Sequence variants of a nanobody against HI_1052

The target is the HTH araC/xylS-type domain of the uncharacterized transcriptional regulator HI_1052 from Haemophilus influenzae: KRLNTALIAILQQPQNDWHIEQLAELATMSRANFIRIFQQHIGMSPGRFLTKVRLQSAAFLLKQSQQSVLAIALEVGYQSEAHFCKVFKNYYQLSPSQYRKS

The starting nanobody, numbered sequentially rather than by an antibody scheme, is: QLQLVESGGGLVQAGGSLRLSCTASGFSYLMGWFRQGPGKEREFVASIYFYGLIPNYADSVKGRFTISRDNAKNTLYLQMNSLKSEDTAVYYCAAKGRRSVGPLTSPSSVDYWGKGTRVTVSS

Here is the predicted structure of the unmutated complex.
Amino acid sequence: KRLNTALIAILQQPQNDWHIEQLAELATMSRANFIRIFQQHIGMSPGRFLTKVRLQSAAFLLKQSQQSVLAIALEVGYQSEAHFCKVFKNYYQLSPSQYRKS
Amino acid sequence: QLQLVESGGGLVQAGGSLRLSCTASGFSYLMGWFRQGPGKEREFVASIYFYGLIPNYADSVKGRFTISRDNAKNTLYLQMNSLKSEDTAVYYCAAKGRRSVGPLTSPSSVDYWGKGTRVTVSS
């Protein structure tokens, strides 16, 4: 239940510059406890979960809109198109442009 | 601009089961089901966040209904078991817009509605 506050924050606003300390505070836990409990219940680290949410949100935007790849990267919380494209390709095995066409 | 299309409604005897589906045309971080019975206002049934997280249920359906979603198919489900005559209603798929913040707990919190699918539970 305490974890829900941090989960909702990530799900509602994945673009925010979330730090582990902020998320732990939202969950009313120490940093160490937050990381342990998050891994236990979610099955991955908070940072990895944030990345997953951002990339899947971007994937929907790529299919559902005509926004540029840069605009989508910024909207989901990346600061550079180059970094976004690298992380997206590692996750989906396609560049954002390739994913949009697929 | 999000379109929601429900299916799976029908006539069922009390004690029976139905599964409703809702296909969404785009992304929503929070989706759910509302229903409107004869002569009643539209009421919350269940909601669920992206990735199947944090399912929430109205007290009247807890233990009998299960909400889920398949993110790959962009489809929301409501499994309704142990149906009662008071579950007779038009069931509406509901969703939050991409930038809309807050829970999905009342009709005023909903950004996108489906057209509804009718469920009739006979005695």

All structures and effects described here come from computation, and none from experiment.

Design 1. Relative to the starting nanobody, Y51F/I54N makes the predicted interaction far weaker. Binder Y51 originally lies against target K52, V53 and Q56, hydrogen bonding to Q56 and the K52 backbone, while binder I54 touches target N4 and I8. The mutations remove a hydroxyl and make a hydrophobic position polar, but the variant cannot be placed reliably, so the cause is uncertain. The start remains the incumbent, the best design so far.

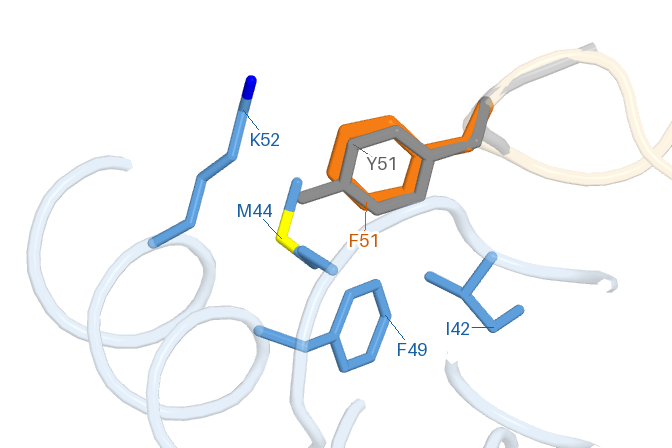
Y51F near target I42, M44, F49 and K52, with the old binder overlaid on the new pose; old side chains are gray, new ones orange and target residues blue. The close-ups each come from a single predicted structure, whose polar contacts are dashed; the discussion ignores those that don't recur across predictions.

Design 2. With Y49F, the predicted affinity falls. Either ring rests on target I8 and L11, so the local contacts do not explain why the hydroxyl matters. Elsewhere, binder F27 shifts from target F60 to Q56 and S57, and hydrogen bonds to target Q56 and Q64 disappear. The tyrosine stays.

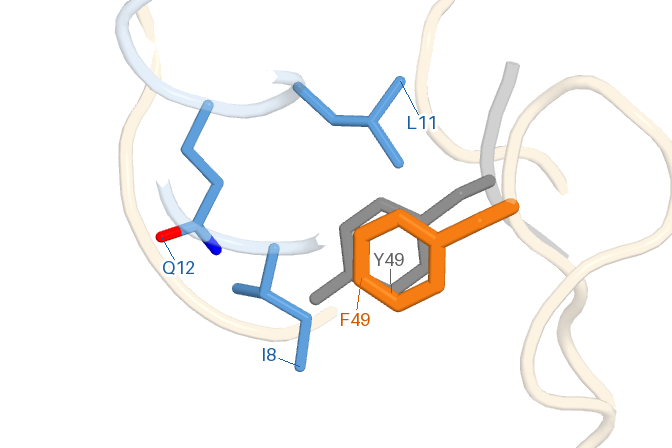
Y49F with target I8, L11 and Q12.

Design 3. The binder bearing Y49F/G102L is expected to stick less well than the incumbent. Binder F49 adds target Q12 to the contacts at that position, and binder L102 forms a backbone hydrogen bond to the same glutamine, which glycine only grazes. Binder F50, however, leaves target Q56. G102L apparently fails to offset Y49F, and neither is kept.

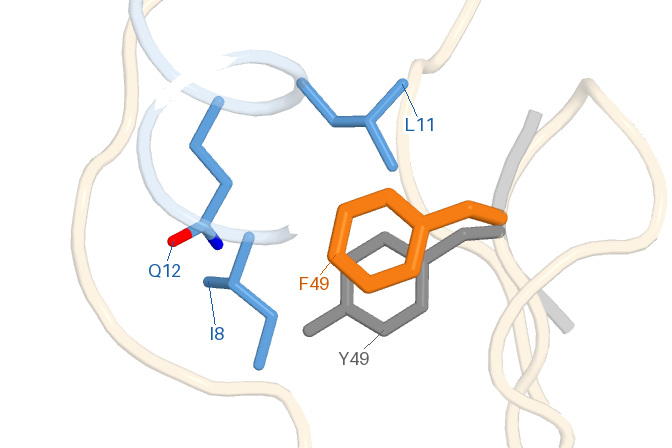
Y49F in the double mutant, with target I8, L11 and Q12.

Design 4. The Y51L/I54G variant's computed affinity decreases sharply, and no dependable model of its complex emerges. Leucine cannot make tyrosine's side-chain hydrogen bonds, and glycine has nothing to replace isoleucine's contact with target N4 and I8. This pair alone cannot show which mutation is costly. The incumbent stands.

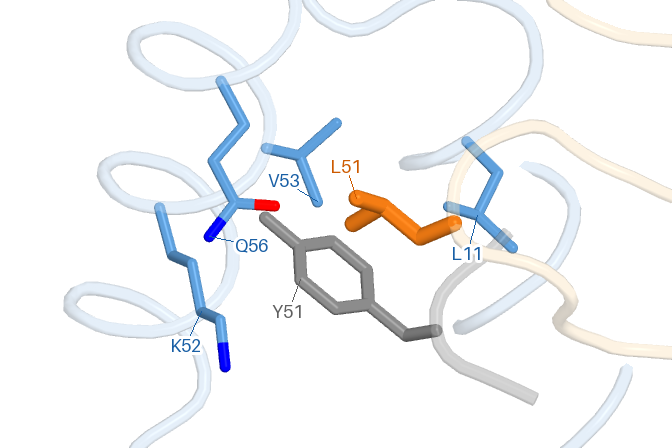
Y51L with target L11, K52, V53 and Q56.

Design 5. Compared with the incumbent, G26T/I54Q makes the modelled interaction much weaker and is dropped. Binder G26 only brushes target Q64 beforehand, and the new binding geometry is uncertain. All three designs that put a polar residue or glycine at binder position 54 share this fate, suggesting a need for hydrophobic bulk there, although each carries a second mutation.

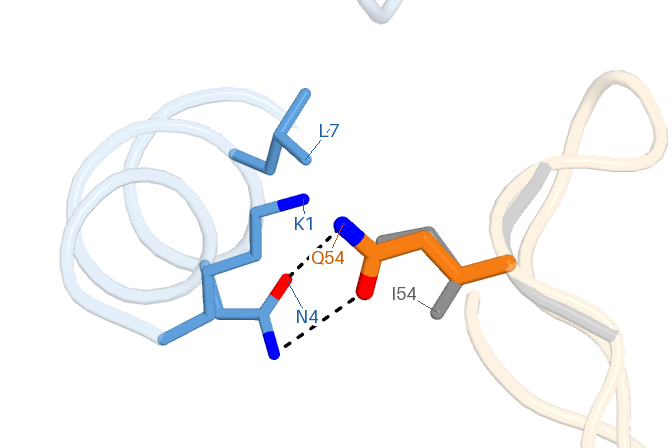
I54Q near target K1, N4 and L7, with the old binder overlaid on the new pose.

Design 6. With L53F, the predicted affinity stays about where it was. The ring keeps leucine's contacts with target L11 and F49 and also reaches L7 and I42. Meanwhile, binder S25 loses its backbone hydrogen bond to target Q64, and binder R98 leaves target L61. Gains and losses may cancel, and leucine is retained.

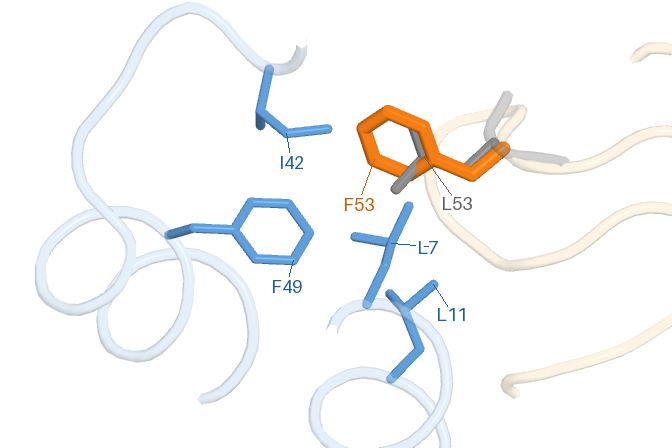
L53F with target L7, L11, I42 and F49.

Design 7. The binder bearing Y29R/I54L is predicted to stick far better than the incumbent. Binder R29 keeps tyrosine's contact with target Q12, adds P14 and hydrogen bonds to S57. Binder position 54 holds target I8 but trades the polar N4 for L7 and L11, plausibly better company for an aliphatic side chain. Binder R98 also gains a hydrogen bond to target Q67, while binder Y51 loses its bond to target Q56. The credit cannot be divided, and both mutations enter the new incumbent.

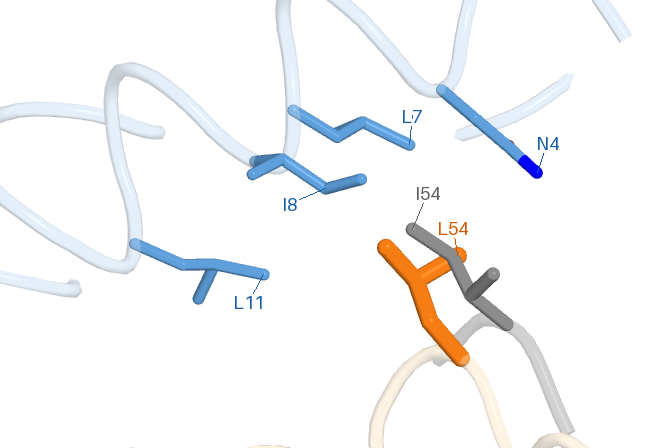
I54L with target N4, L7, I8 and L11.

Design 8. The Y51L/R98G variant's predicted affinity increases, making it the incumbent. Binder Y51 by now only leans on target Q56, which the smaller leucine does too. Glycine at binder position 98 gives up a hydrogen bond to target Q67 and a salt bridge to E75. Binder F50 gains contact with target S57, but the contacts do not fully explain the improvement.

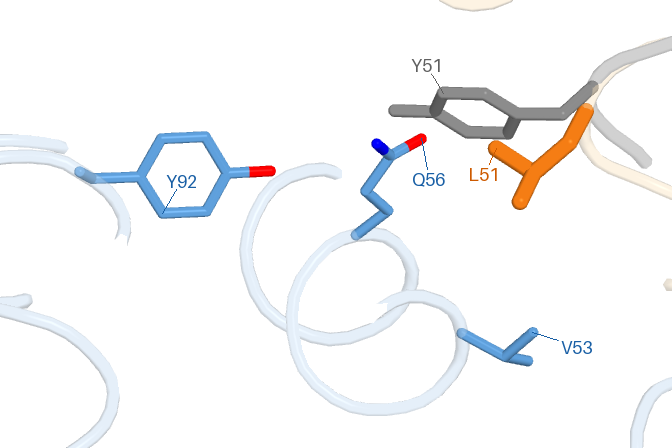
Y51L with target V53, Q56 and Y92.

Design 9. Relative to the incumbent, G98R makes the computed interaction stronger and is carried forward. Where glycine has no lasting contact, the long, positively charged arginine again bonds to target Q67 and pairs with E75. This new incumbent differs from design 7 only by Y51L, so leucine accounts for the gain in design 8, where it masks the cost of R98G.

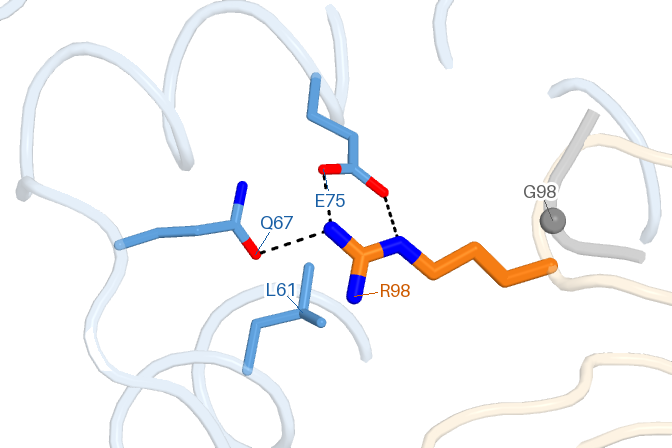
G98R with target L61, Q67 and E75.

Design 10. With Y49N/L54Y, the modelled affinity falls steeply and the nanobody docks differently. In the incumbent, binder Y49 and L54 together cover target L7, I8, L11 and Q12. Binder N49 now hydrogen bonds to the backbone of target L11 and Q12, and binder Y54 moves to those same residues. These bonds probably cannot repay the lost hydrophobic packing, and the pair is discarded.

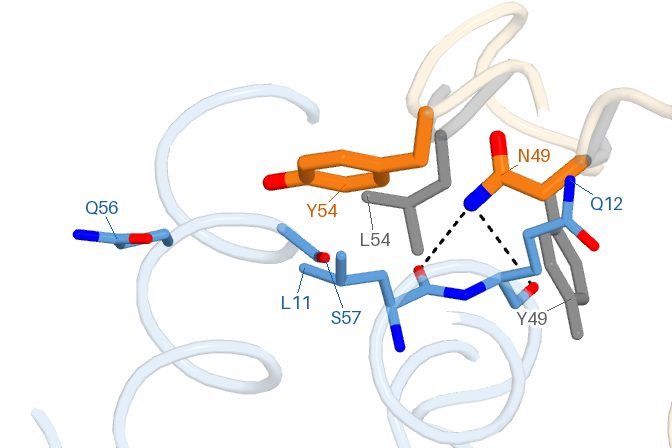
L54Y and Y49N near target L11, Q12, Q56 and S57, with the old binder overlaid on the new pose.

Design 11. The binder bearing L51F/R98G is expected to stick far worse than the incumbent, which stays. Binder F51 keeps target V53 and Q56 and adds L11, but its neighbour F50 loses target Q56 and S57. Glycine again forfeits the bonds to target Q67 and E75. Design 8 has that glycine too and trails by less, suggesting that the ring at position 51 adds a penalty, perhaps by displacing binder F50.

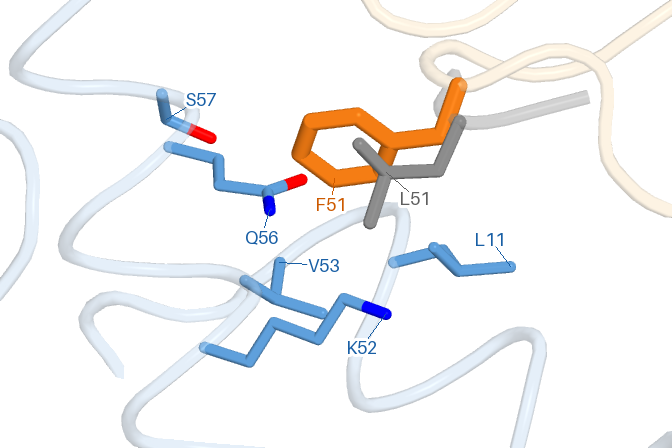
L51F with target L11, K52, V53, Q56 and S57.

Design 12. The F50Q variant's predicted affinity decreases greatly, so phenylalanine is kept. Its ring sits against target Q56 and S57, whereas glutamine only skims these residues, L11 and V53. Binder F27 also leaves target L61, and binder R99 loses its salt bridge to target E75. A broad, rigid ring seems to fit here even though its partners are polar.

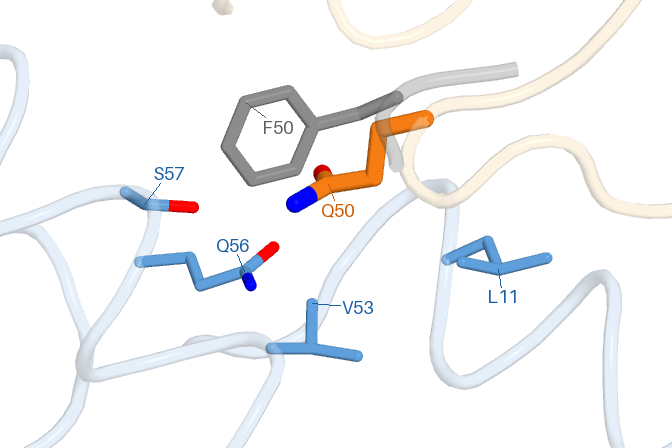
F50Q with target L11, V53, Q56 and S57.

Design 13. Against the incumbent, L30V/R98P makes the predicted interaction weaker and is set aside. Binder position 30 hardly reaches target Q12 with either side chain. Proline loses arginine's bonds to target Q67 and E75, and the salt bridge from binder R99 goes too. Given design 9, the missing R98 is the likelier cause.

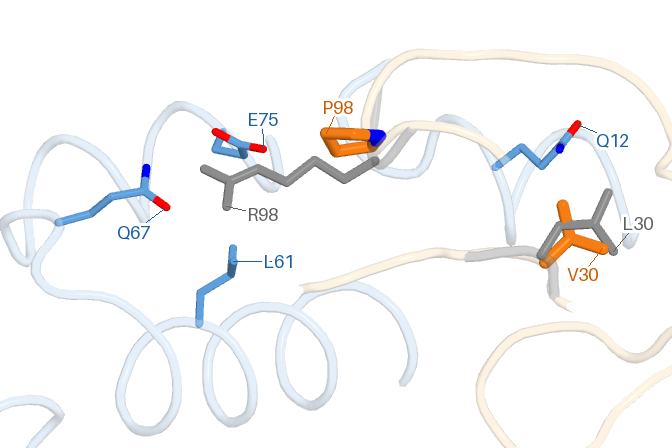
R98P and L30V with target Q12, L61, Q67 and E75.

Design 14. With V101Y/D111N, the computed affinity is essentially unchanged, and the incumbent holds. Binder Y101 extends valine's contact with target Q13 to Q12, while binder position 111 has no consistent contact before or after. Binder Y49 gains a hydrogen bond to target Q12, and binder R99 loses its salt bridge to target E75, which suggests that this bridge can be spared or compensated.

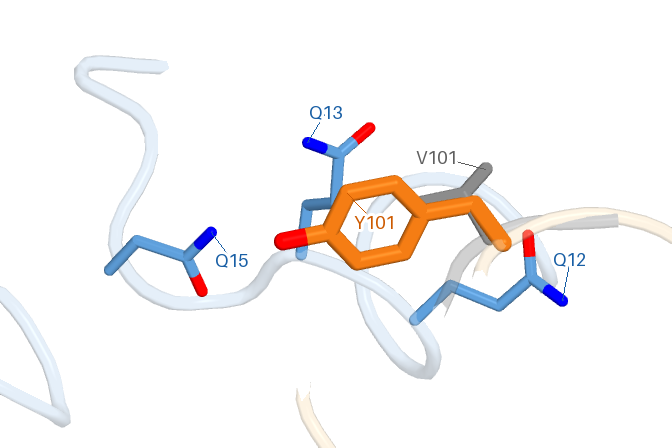
V101Y with target Q12, Q13 and Q15.

Design 15. The binder bearing G97W/V101F is predicted to stick about as well as the incumbent and does not replace it. Like glycine, binder W97 finds no stable partner on the target, and binder F101 touches target Q13 just as valine does. Added contacts elsewhere, with target K52, F60 and L61, bring no clear benefit.

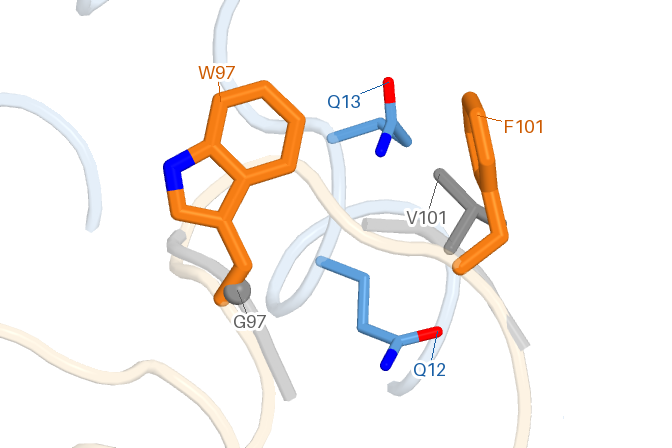
V101F and G97W with target Q12 and Q13.

Design 16. The F50L/R98Y variant's modelled affinity decreases sharply, and neither mutation is kept. Binder L50 makes only glancing contact with target L11 and Q56, in place of the ring's packing against Q56 and S57. Binder Y98 lies against target S57, L61 and E75 but lacks arginine's salt bridge and hydrogen bond. Both losses probably contribute, in line with designs 9 and 12.

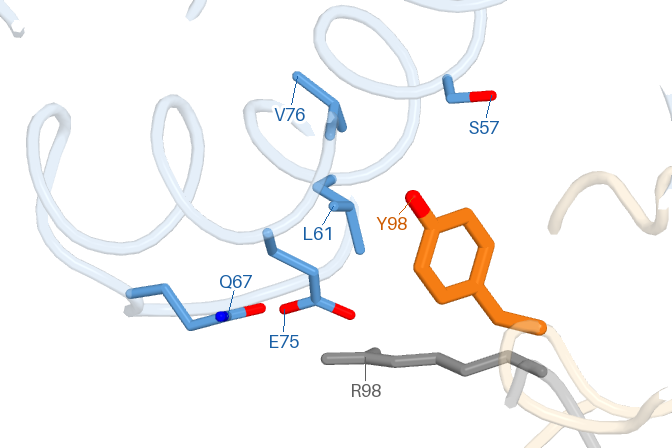
R98Y with target S57, L61, Q67, E75 and V76.

Design 17. Relative to the incumbent, S100P/V101Y makes the predicted interaction far weaker and is rejected. Binder P100 gains packing and a backbone hydrogen bond with target Q12, which serine scarcely touches, and binder Y101 retains target Q13. Yet binder F27, R29 and F50 lose contact with target L61, Q12 and S57, respectively. Since V101Y is tolerated in design 14, the rigid proline may be reshaping the loop unfavorably.

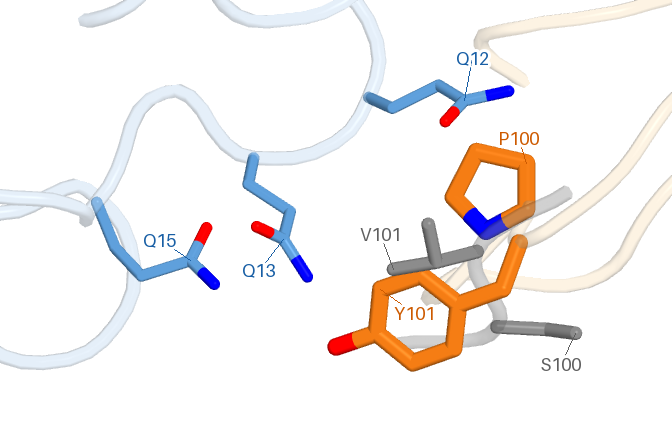
V101Y and S100P near target Q12, Q13 and Q15, with the old binder overlaid on the new pose.

The best overall is design 9, which carries Y29R/Y51L/I54L and is predicted to bind far more strongly than the start: QLQLVESGGGLVQAGGSLRLSCTASGFSRLMGWFRQGPGKEREFVASIYFLGLLPNYADSVKGRFTISRDNAKNTLYLQMNSLKSEDTAVYYCAAKGRRSVGPLTSPSSVDYWGKGTRVTVSS

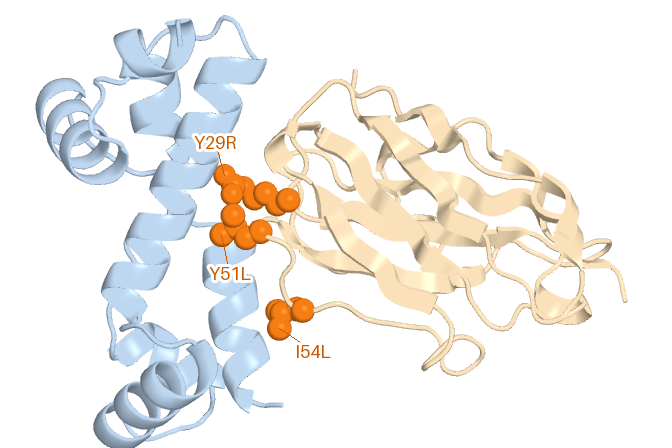
The final complex, with the target pale blue, the binder pale orange and side chains that differ from the start as orange spheres.

Against this target, the predictions favor hydrophobic cover for L7, I8 and L11. The binder supplies it with tyrosine at 49, leucine or phenylalanine at 53, and leucine at 54, whose benefit is seen only together with an arginine at 29 that spans target Q12, P14 and S57. Along the target's helical surface from V53 to L61, the favored binder places phenylalanine at 50 and leucine at 51, supported by its unvaried F27. Target Q67 and E75 are best met by arginine at binder position 98.

The predictions disfavor glutamine at binder position 50, a ring in place of leucine at 51, removal of the hydroxyl at 49 and loss of arginine at 98. Paired mutations also argue, less directly, against leucine at 50, proline at 100, and glycine, polar residues or tyrosine at 54. Extra aromatic bulk at 97 and 101 appears tolerated but offers no predicted gain.